A threonine on one strand of the target, a PASTA domain-containing protein from an unclassified Mycolicibacterium, lay where the first and third binding loops (CDR1 and CDR3) of a starting nanobody both reached it with hydrogen bonds. All structures and outcomes described here were computed predictions, and none came from an experiment.

Target sequence: MKFCAPFAASVLMAGGLLFAGPATAAGDDATETWTMPDVTGKTLAQAQSAIAGLSDDVTFRTVSTDMTGYARPQLSAPSWTVCATAPRPGGTITAKTTVIFGVVRLHSEPC

Starting nanobody: QVQLVESGGGLVQPGGSLRLSCVDSRSDFSLVVYNWYRQAPGKERELVAALADEGSTHYADSVKGRFTISRDNAKNTVYLQMRDLKPEDTAVYYCNLFDVGLRRYSPWGQGTQVTVSS

Here is the predicted structure of the unmutated complex.
Amino acid sequence: MKFCAPFAASVLMAGGLLFAGPATAAGDDATETWTMPDVTGKTLAQAQSAIAGLSDDVTFRTVSTDMTGYARPQLSAPSWTVCATAPRPGGTITAKTTVIFGVVRLHSEPC
Amino acid sequence: QVQLVESGGGLVQPGGSLRLSCVDSRSDFSLVVYNWYRQAPGKERELVAALADEGSTHYADSVKGRFTISRDNAKNTVYLQMRDLKPEDTAVYYCNLFDVGLRRYSPWGQGTQVTVSS
Repeated sequence: MKFCAPFAASVLMAGGLLFAGPATAAGDDATETWTMPDVTGKTLAQAQSAIAGLSDDVTFRTVSTDMTGYARPQLSAPSWTVCATAPRPGGTITAKTTVIFGVVRLHSEPC
Repeated sequence: QVQLVESGGGLVQPGGSLRLSCVDSRSDFSLVVYNWYRQAPGKERELVAALADEGSTHYADSVKGRFTISRDNAKNTVYLQMRDLKPEDTAVYYCNLFDVGLRRYSPWGQGTQVTVSS
């Protein structure tokens, strides 16, 4: 009766497979990833909030750059429109990724 | 204020390649975003590529797949590798950086001319 599998359970090693599991097949256990949302057309403030909302535990680094040659710092996030992102929408973010927003002035500059 | 210095421009035929260099003479590696811009004759200066400190990159749609931004930390140099060049890539190319901590861009340098003859 007994024998079991445990041993073979080791099969378990099988069993532990638990471990088995593909359970988190999503994981490179050492590297969790997220998907870049499509925030193009949003304000920079909305885009920053969308990235912050990807995880309760990880604080993602974001930066923005003026897509025009005026090289203006984005001191008021609601005043800028996101025209492009890195990663691109659908791309992969890790905890070490710096998300880049390419922006222009809201209401006065087209993408 | 550190001015970055561009070089590596020149005259090239369509389909050709060039590598631009941007020397950042700062000795620290504070958190920055490196940028390449270009200004074609009669046009506004526009962002071409950006490189965040840890390696994340952004490209304008017009250059995706043809241009690559990279950095050599040992040389304090940022590169723009341009391949499959087209006449519409003709411009003066400028680099600068955005210092994230200070929230300031570095001043413009003289730029480097890229001319793609058709």

Numbering runs sequentially along each chain and follows no antibody scheme. That threonine was the target's Thr65. The nanobody's framework lay along target residues Asp66 to Ala71, while CDR2 covered the target's Thr98 and Ile100. Each variant was compared with its parent sequence, the best design up to that point.

## Variant 1: Tyr105→Glu

By the model's reckoning, the Tyr105→Glu variant was a far weaker binder than the parent sequence. This CDR3 tyrosine had hydrogen-bonded to the target's Thr65 and Asp66 backbone while resting against Ala71, Arg72 and Pro73. Glutamate offers a charge in place of that broad ring, and the variant could not be placed reliably.

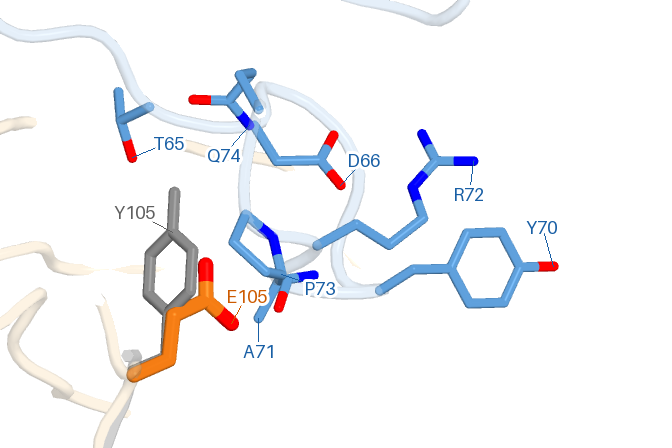
Tyr105→Glu is overlaid on the parent pose, with the old side chain gray, the new one orange and target residues, including Thr65, Asp66 and Pro73, blue. Here and below, any dashes link polar atoms that lie close in one sampled model; the text goes by what most predictions agree on, which may be fewer bonds.

## Variant 2: Tyr105→Ile

Introduced into this binder, Tyr105→Ile was a large setback for predicted binding. No convincing complex emerged. Isoleucine is hydrophobic but lacks tyrosine's reach, flat face and hydroxyl, so a greasy side chain alone seemed insufficient.

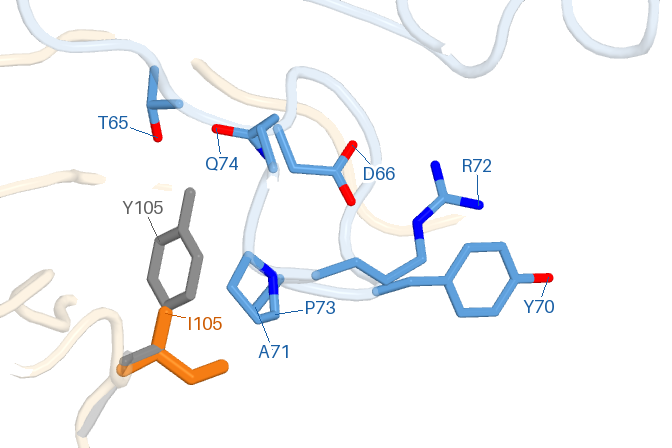
Tyr105→Ile is laid onto the parent pose beside target Thr65, Asp66 and Ala71 to Pro73.

## Variant 3: Ser56→Val and His58→Asp

With Ser56→Val and His58→Asp in place, the binder was predicted to fall far short of the parent sequence. Both CDR2 residues had touched the target's Ile100, and Ser56 had hydrogen-bonded to the target's Thr98 backbone. The pose became uncertain, perhaps through losing the hydroxyl or putting a charge beside isoleucine.

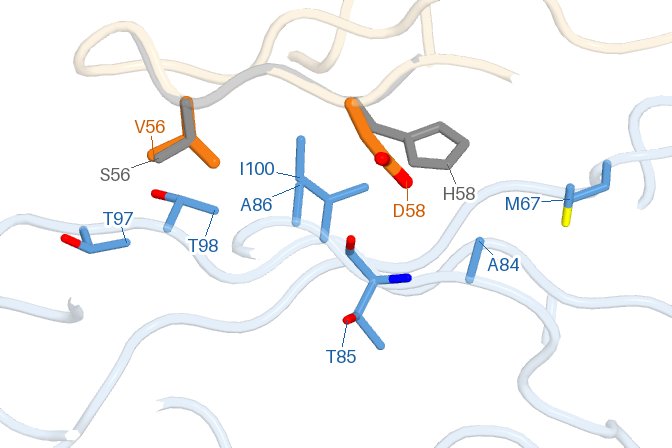
Ser56→Val and His58→Asp are overlaid on the parent pose near target Ala86, Thr98 and Ile100.

## Variant 4: Val100→Ala and Arg103→Tyr

Modelled here were Val100→Ala and Arg103→Tyr, in CDR3, and they appeared to impair binding. Arg103 had leaned on the target's Leu75, whereas tyrosine only grazed Ser64 and Gln74. Binder position 100 made little contact either way. The nanobody shifted, parting its Ala52 from target Ile100 and its Phe98 from target Pro73, which may explain the decline.

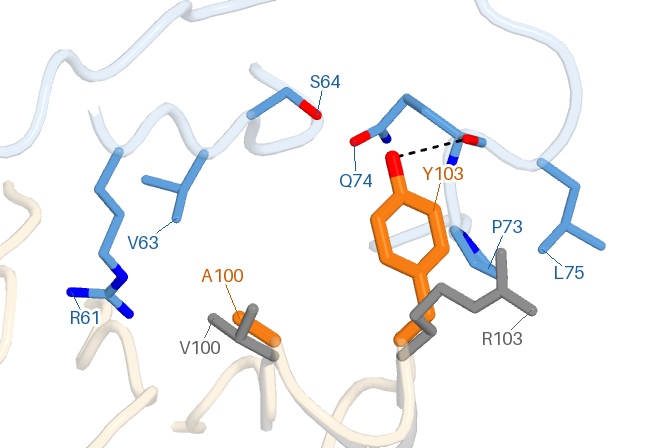
Val100→Ala and Arg103→Tyr are shown with target Val63, Ser64, Gln74 and Leu75.

## Variant 5: Asn35→Thr

Next to the parent sequence, the Asn35→Thr variant was predicted to bind far worse. Asn35, in CDR1, had hydrogen-bonded to the target's Thr65. Threonine is also polar but is shorter and branched, so it may have failed to reach that partner; no dependable pose was found.

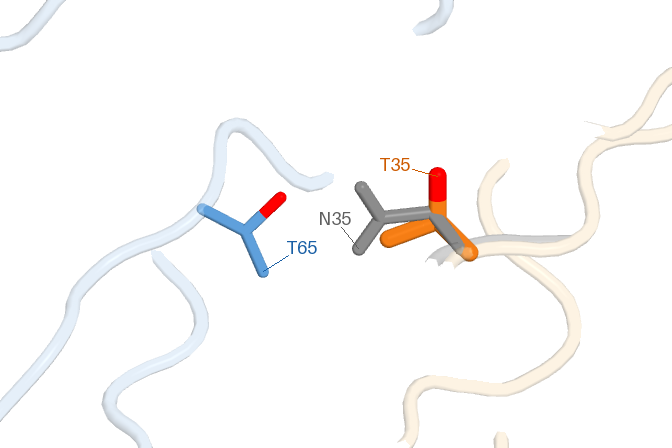
Asn35→Thr is shown beside target Thr65.

## Variant 6: Leu31→Glu and Ser56→Thr

According to the prediction, the variant with Leu31→Glu and Ser56→Thr bound better than the parent sequence. In CDR1, leucine had simply rested on the target's Arg61, and glutamate added a salt bridge. Thr56 kept serine's hydrogen bond and its contact with target Ile100, and also pressed against Ala86 and Thr98. The binder's Val100 settled onto target Val63. Either mutation could have supplied the gain, and both were carried forward.

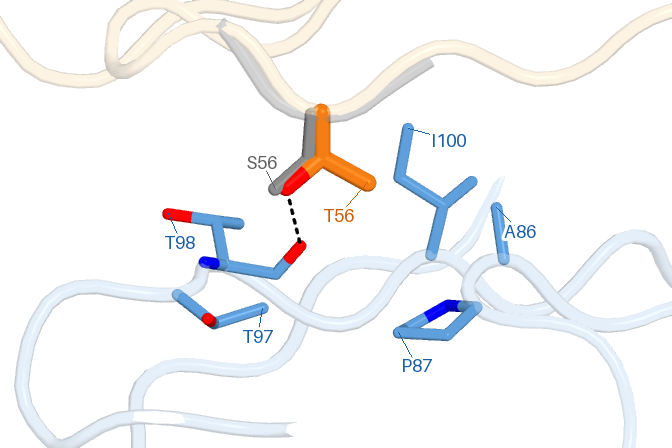
Ser56→Thr is shown among target Ala86, Thr98 and Ile100.

## Variant 7: Thr56→Ser and Arg103→Lys

By the model's reckoning, Thr56→Ser with Arg103→Lys gave a weaker binder than the parent sequence. Lysine still touched the target's Leu75, while serine held on to target Thr98 but lost Ala86 and Ile100. This suggested that threonine's methyl group was useful, although a cost from lysine could not be excluded.

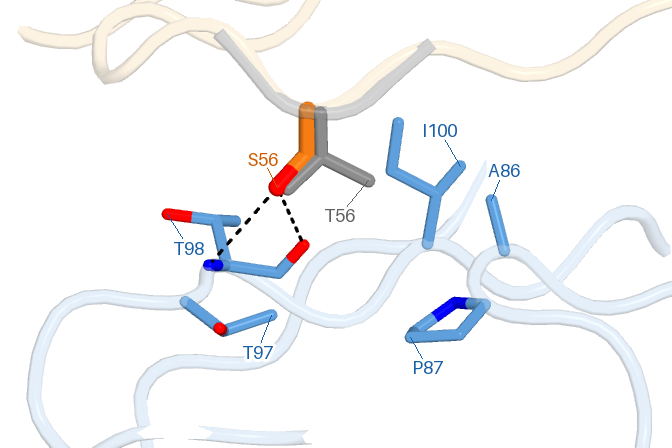
Thr56→Ser is shown with target Ala86, Thr98 and Ile100.

## Variant 8: Ala50→Gly

Introduced into CDR2, Ala50→Gly was a severe setback for predicted binding. Alanine had only brushed the target's Ile100, so the contacts did not explain why the complex became uncertain. Glycine's flexibility may have loosened the nanobody's own structure.

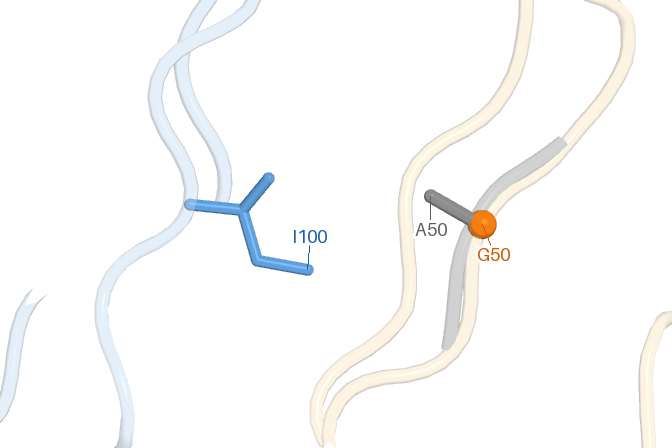
Ala50→Gly is overlaid on the parent pose next to target Ile100.

## Variant 9: Ala50→Leu and Phe98→Thr

With Ala50→Leu and Phe98→Thr in place, the modelled binder greatly underperformed the parent sequence. Leucine made fuller contact with the target's Ile100, but in CDR3 threonine gave up phenylalanine's contact with target Pro73 and merely skimmed Val63 to Thr65. The binder's Asn35 also lost its hydrogen bond to target Thr65, and its Ala52 left target Ile100. These losses plausibly outweighed the new packing, though neither mutation could be blamed alone.

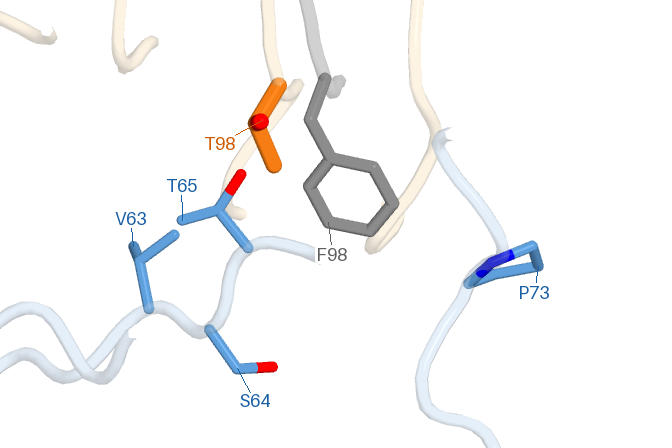
Phe98→Thr is shown with target Val63, Ser64, Thr65 and Pro73.

## Variant 10: Tyr105→Ile

Tyr105→Ile was modelled again, now in the updated parent sequence, and appeared to impair binding heavily. Tyrosine had still bonded to the target's Thr65 and Asp66 and lain against Ala71 and Arg72. Isoleucine again gave no trustworthy pose, so the improvements elsewhere evidently did not compensate.

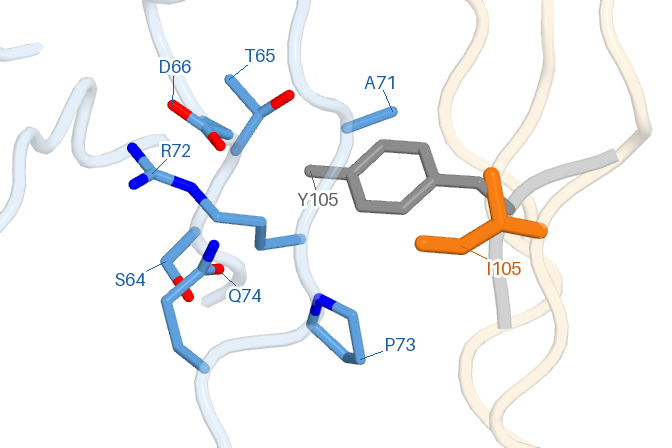
Tyr105→Ile is laid onto the parent pose near target Thr65, Asp66, Ala71 and Arg72.

## Variant 11: Glu31→Arg and Tyr105→Phe

Next to the parent sequence, the variant with Glu31→Arg and Tyr105→Phe was expected to bind far worse. Arginine replaced the salt-bridge partner of target Arg61 with a like charge, and phenylalanine lacked the hydroxyl for bonding to target Thr65 and Asp66. Either could explain why the model found no settled arrangement.

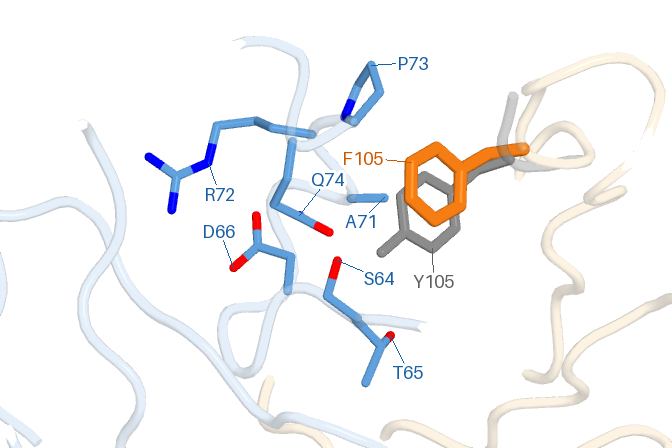
Tyr105→Phe is overlaid on the parent pose beside target Thr65, Asp66 and Arg72.

## Variant 12: Glu54→Asp

According to the prediction, the Glu54→Asp variant bound far worse than the parent sequence. This CDR2 glutamate had lain against the target's Thr97 and Thr98, hydrogen-bonding to the latter's side chain and backbone. Aspartate left the pose unresolved. It carries the same charge closer to the backbone, where that charge may have been poorly accommodated.

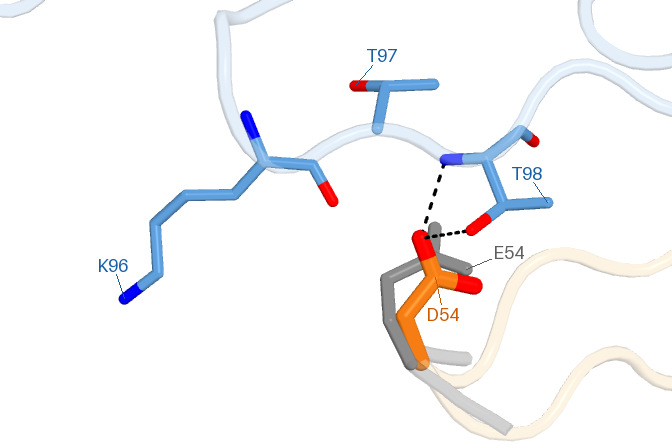
Glu54→Asp is shown with target Lys96, Thr97 and Thr98.

## Variant 13: Glu54→Tyr and Tyr105→Phe

By the model's reckoning, Glu54→Tyr with Tyr105→Phe made a much weaker binder than the parent sequence. The mutations removed the carboxylate beside target Thr98 and the hydroxyl beside target Thr65, and no reliable complex resulted. Phe105 was never tried alone, so the hydroxyl's importance remained an inference.

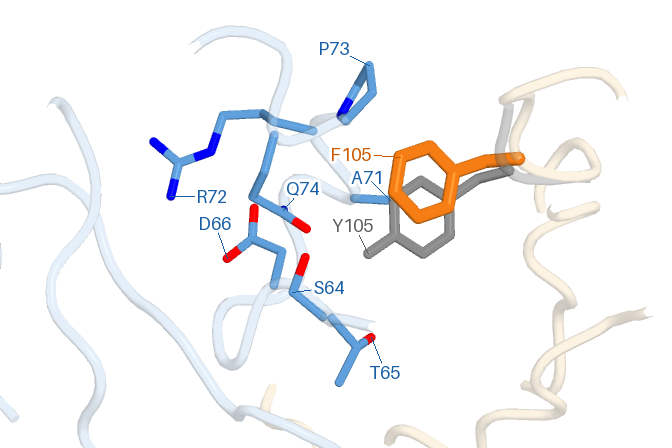
Tyr105→Phe is laid onto the parent pose among target Thr65, Asp66 and Ala71.

## Variant 14: Phe98→Lys

Introduced into CDR3, Phe98→Lys was a large improvement for predicted binding. Phenylalanine had rested on the target's Pro73, whereas lysine hydrogen-bonded to the target's Gln74 and to the side chain and backbone of Ser64. A long, flexible donor apparently satisfied polar groups that a bare ring could not. The mutation joined the parent sequence.

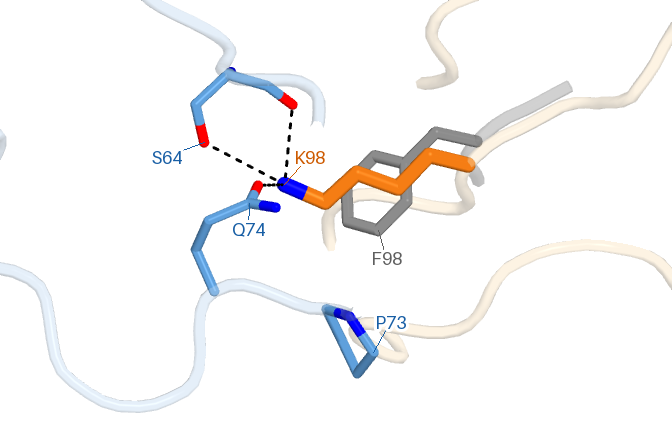
Phe98→Lys is shown with target Ser64, Pro73 and Gln74.

## Variant 15: His58→Leu

With His58→Leu in place, the binder was predicted to outbind the parent sequence. Histidine had contacted only the target's Ile100, while leucine also covered Ala84, Thr85 and Ala86. A better fit to this largely nonpolar patch seemed to outweigh losses elsewhere: the binder's Glu31 gave up its salt bridge, and its Arg103 a hydrogen bond to the target's Leu75 backbone. Leu58 was kept.

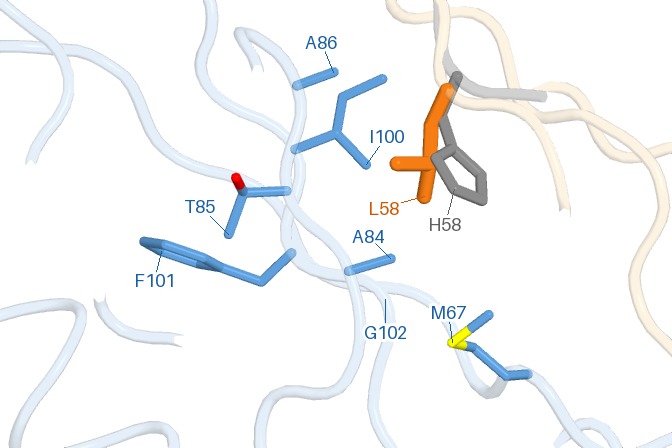
His58→Leu is shown against target Ala84, Thr85, Ala86 and Ile100.

## Variant 16: Glu54→Thr and Thr57→Ala

Modelled together, Glu54→Thr and Thr57→Ala appeared to leave binding about the same. Glutamate had touched the target's Lys96 and Thr97 and bonded to the Thr98 backbone; threonine instead both touched and bonded to Thr98. Binder position 57 stayed peripheral, and Glu31 regained its salt bridge to target Arg61. A negative charge at binder position 54 thus seemed dispensable in this setting, but neither mutation was carried forward.

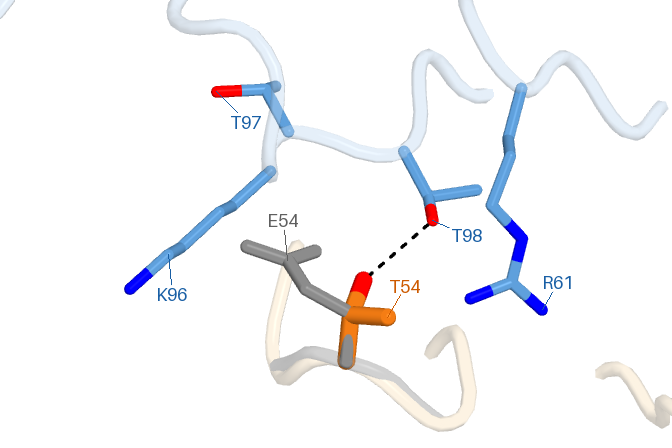
Glu54→Thr is shown with target Arg61, Lys96, Thr97 and Thr98.

## What the predictions favored

The best design carried Leu31→Glu, Ser56→Thr, His58→Leu and Phe98→Lys, and was predicted to bind far better than the starting nanobody.

Final sequence: QVQLVESGGGLVQPGGSLRLSCVDSRSDFSEVVYNWYRQAPGKERELVAALADEGTTLYADSVKGRFTISRDNAKNTVYLQMRDLKPEDTAVYYCNLKDVGLRRYSPWGQGTQVTVSS

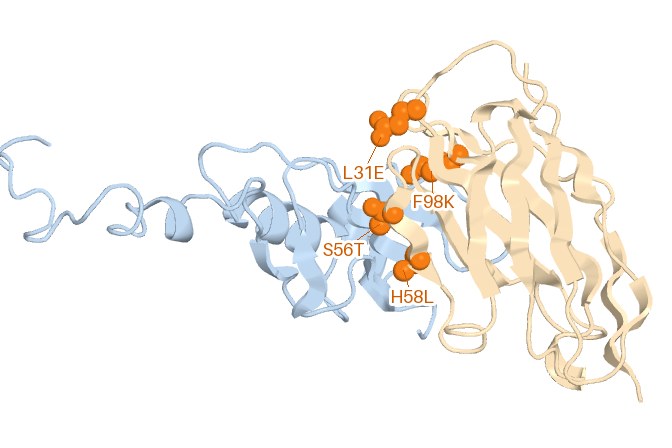
The whole final complex is shown with the target pale blue, the binder pale orange and the side chains that differ from the start as orange spheres.

Around the target's Ser64, Thr65, Asp66 and Gln74, the predictions favored well-placed hydrogen-bonding side chains on the binder: asparagine at 35, tyrosine at 105 and lysine at 98. Over the target's Ala86 and Ile100 they favored nonpolar packing, from leucine at 58 and probably threonine at 56, which also bonded to the target's backbone. Binder position 54 seemed to need a hydrogen-bond partner for target Thr98, either glutamate or threonine. The case for Glu31 was weaker, since it was never isolated and its salt bridge was absent from the final model. The framework contacts from the binder's Tyr37, Arg45, Leu47 and Trp108 went untested.

The predictions argued against replacing the binder's Tyr105, shortening Asn35 to threonine, or placing aspartate at 54 or glycine at 50. On this surface, they favored side chains with the reach and shape to meet their partners, which chemical similarity alone did not ensure.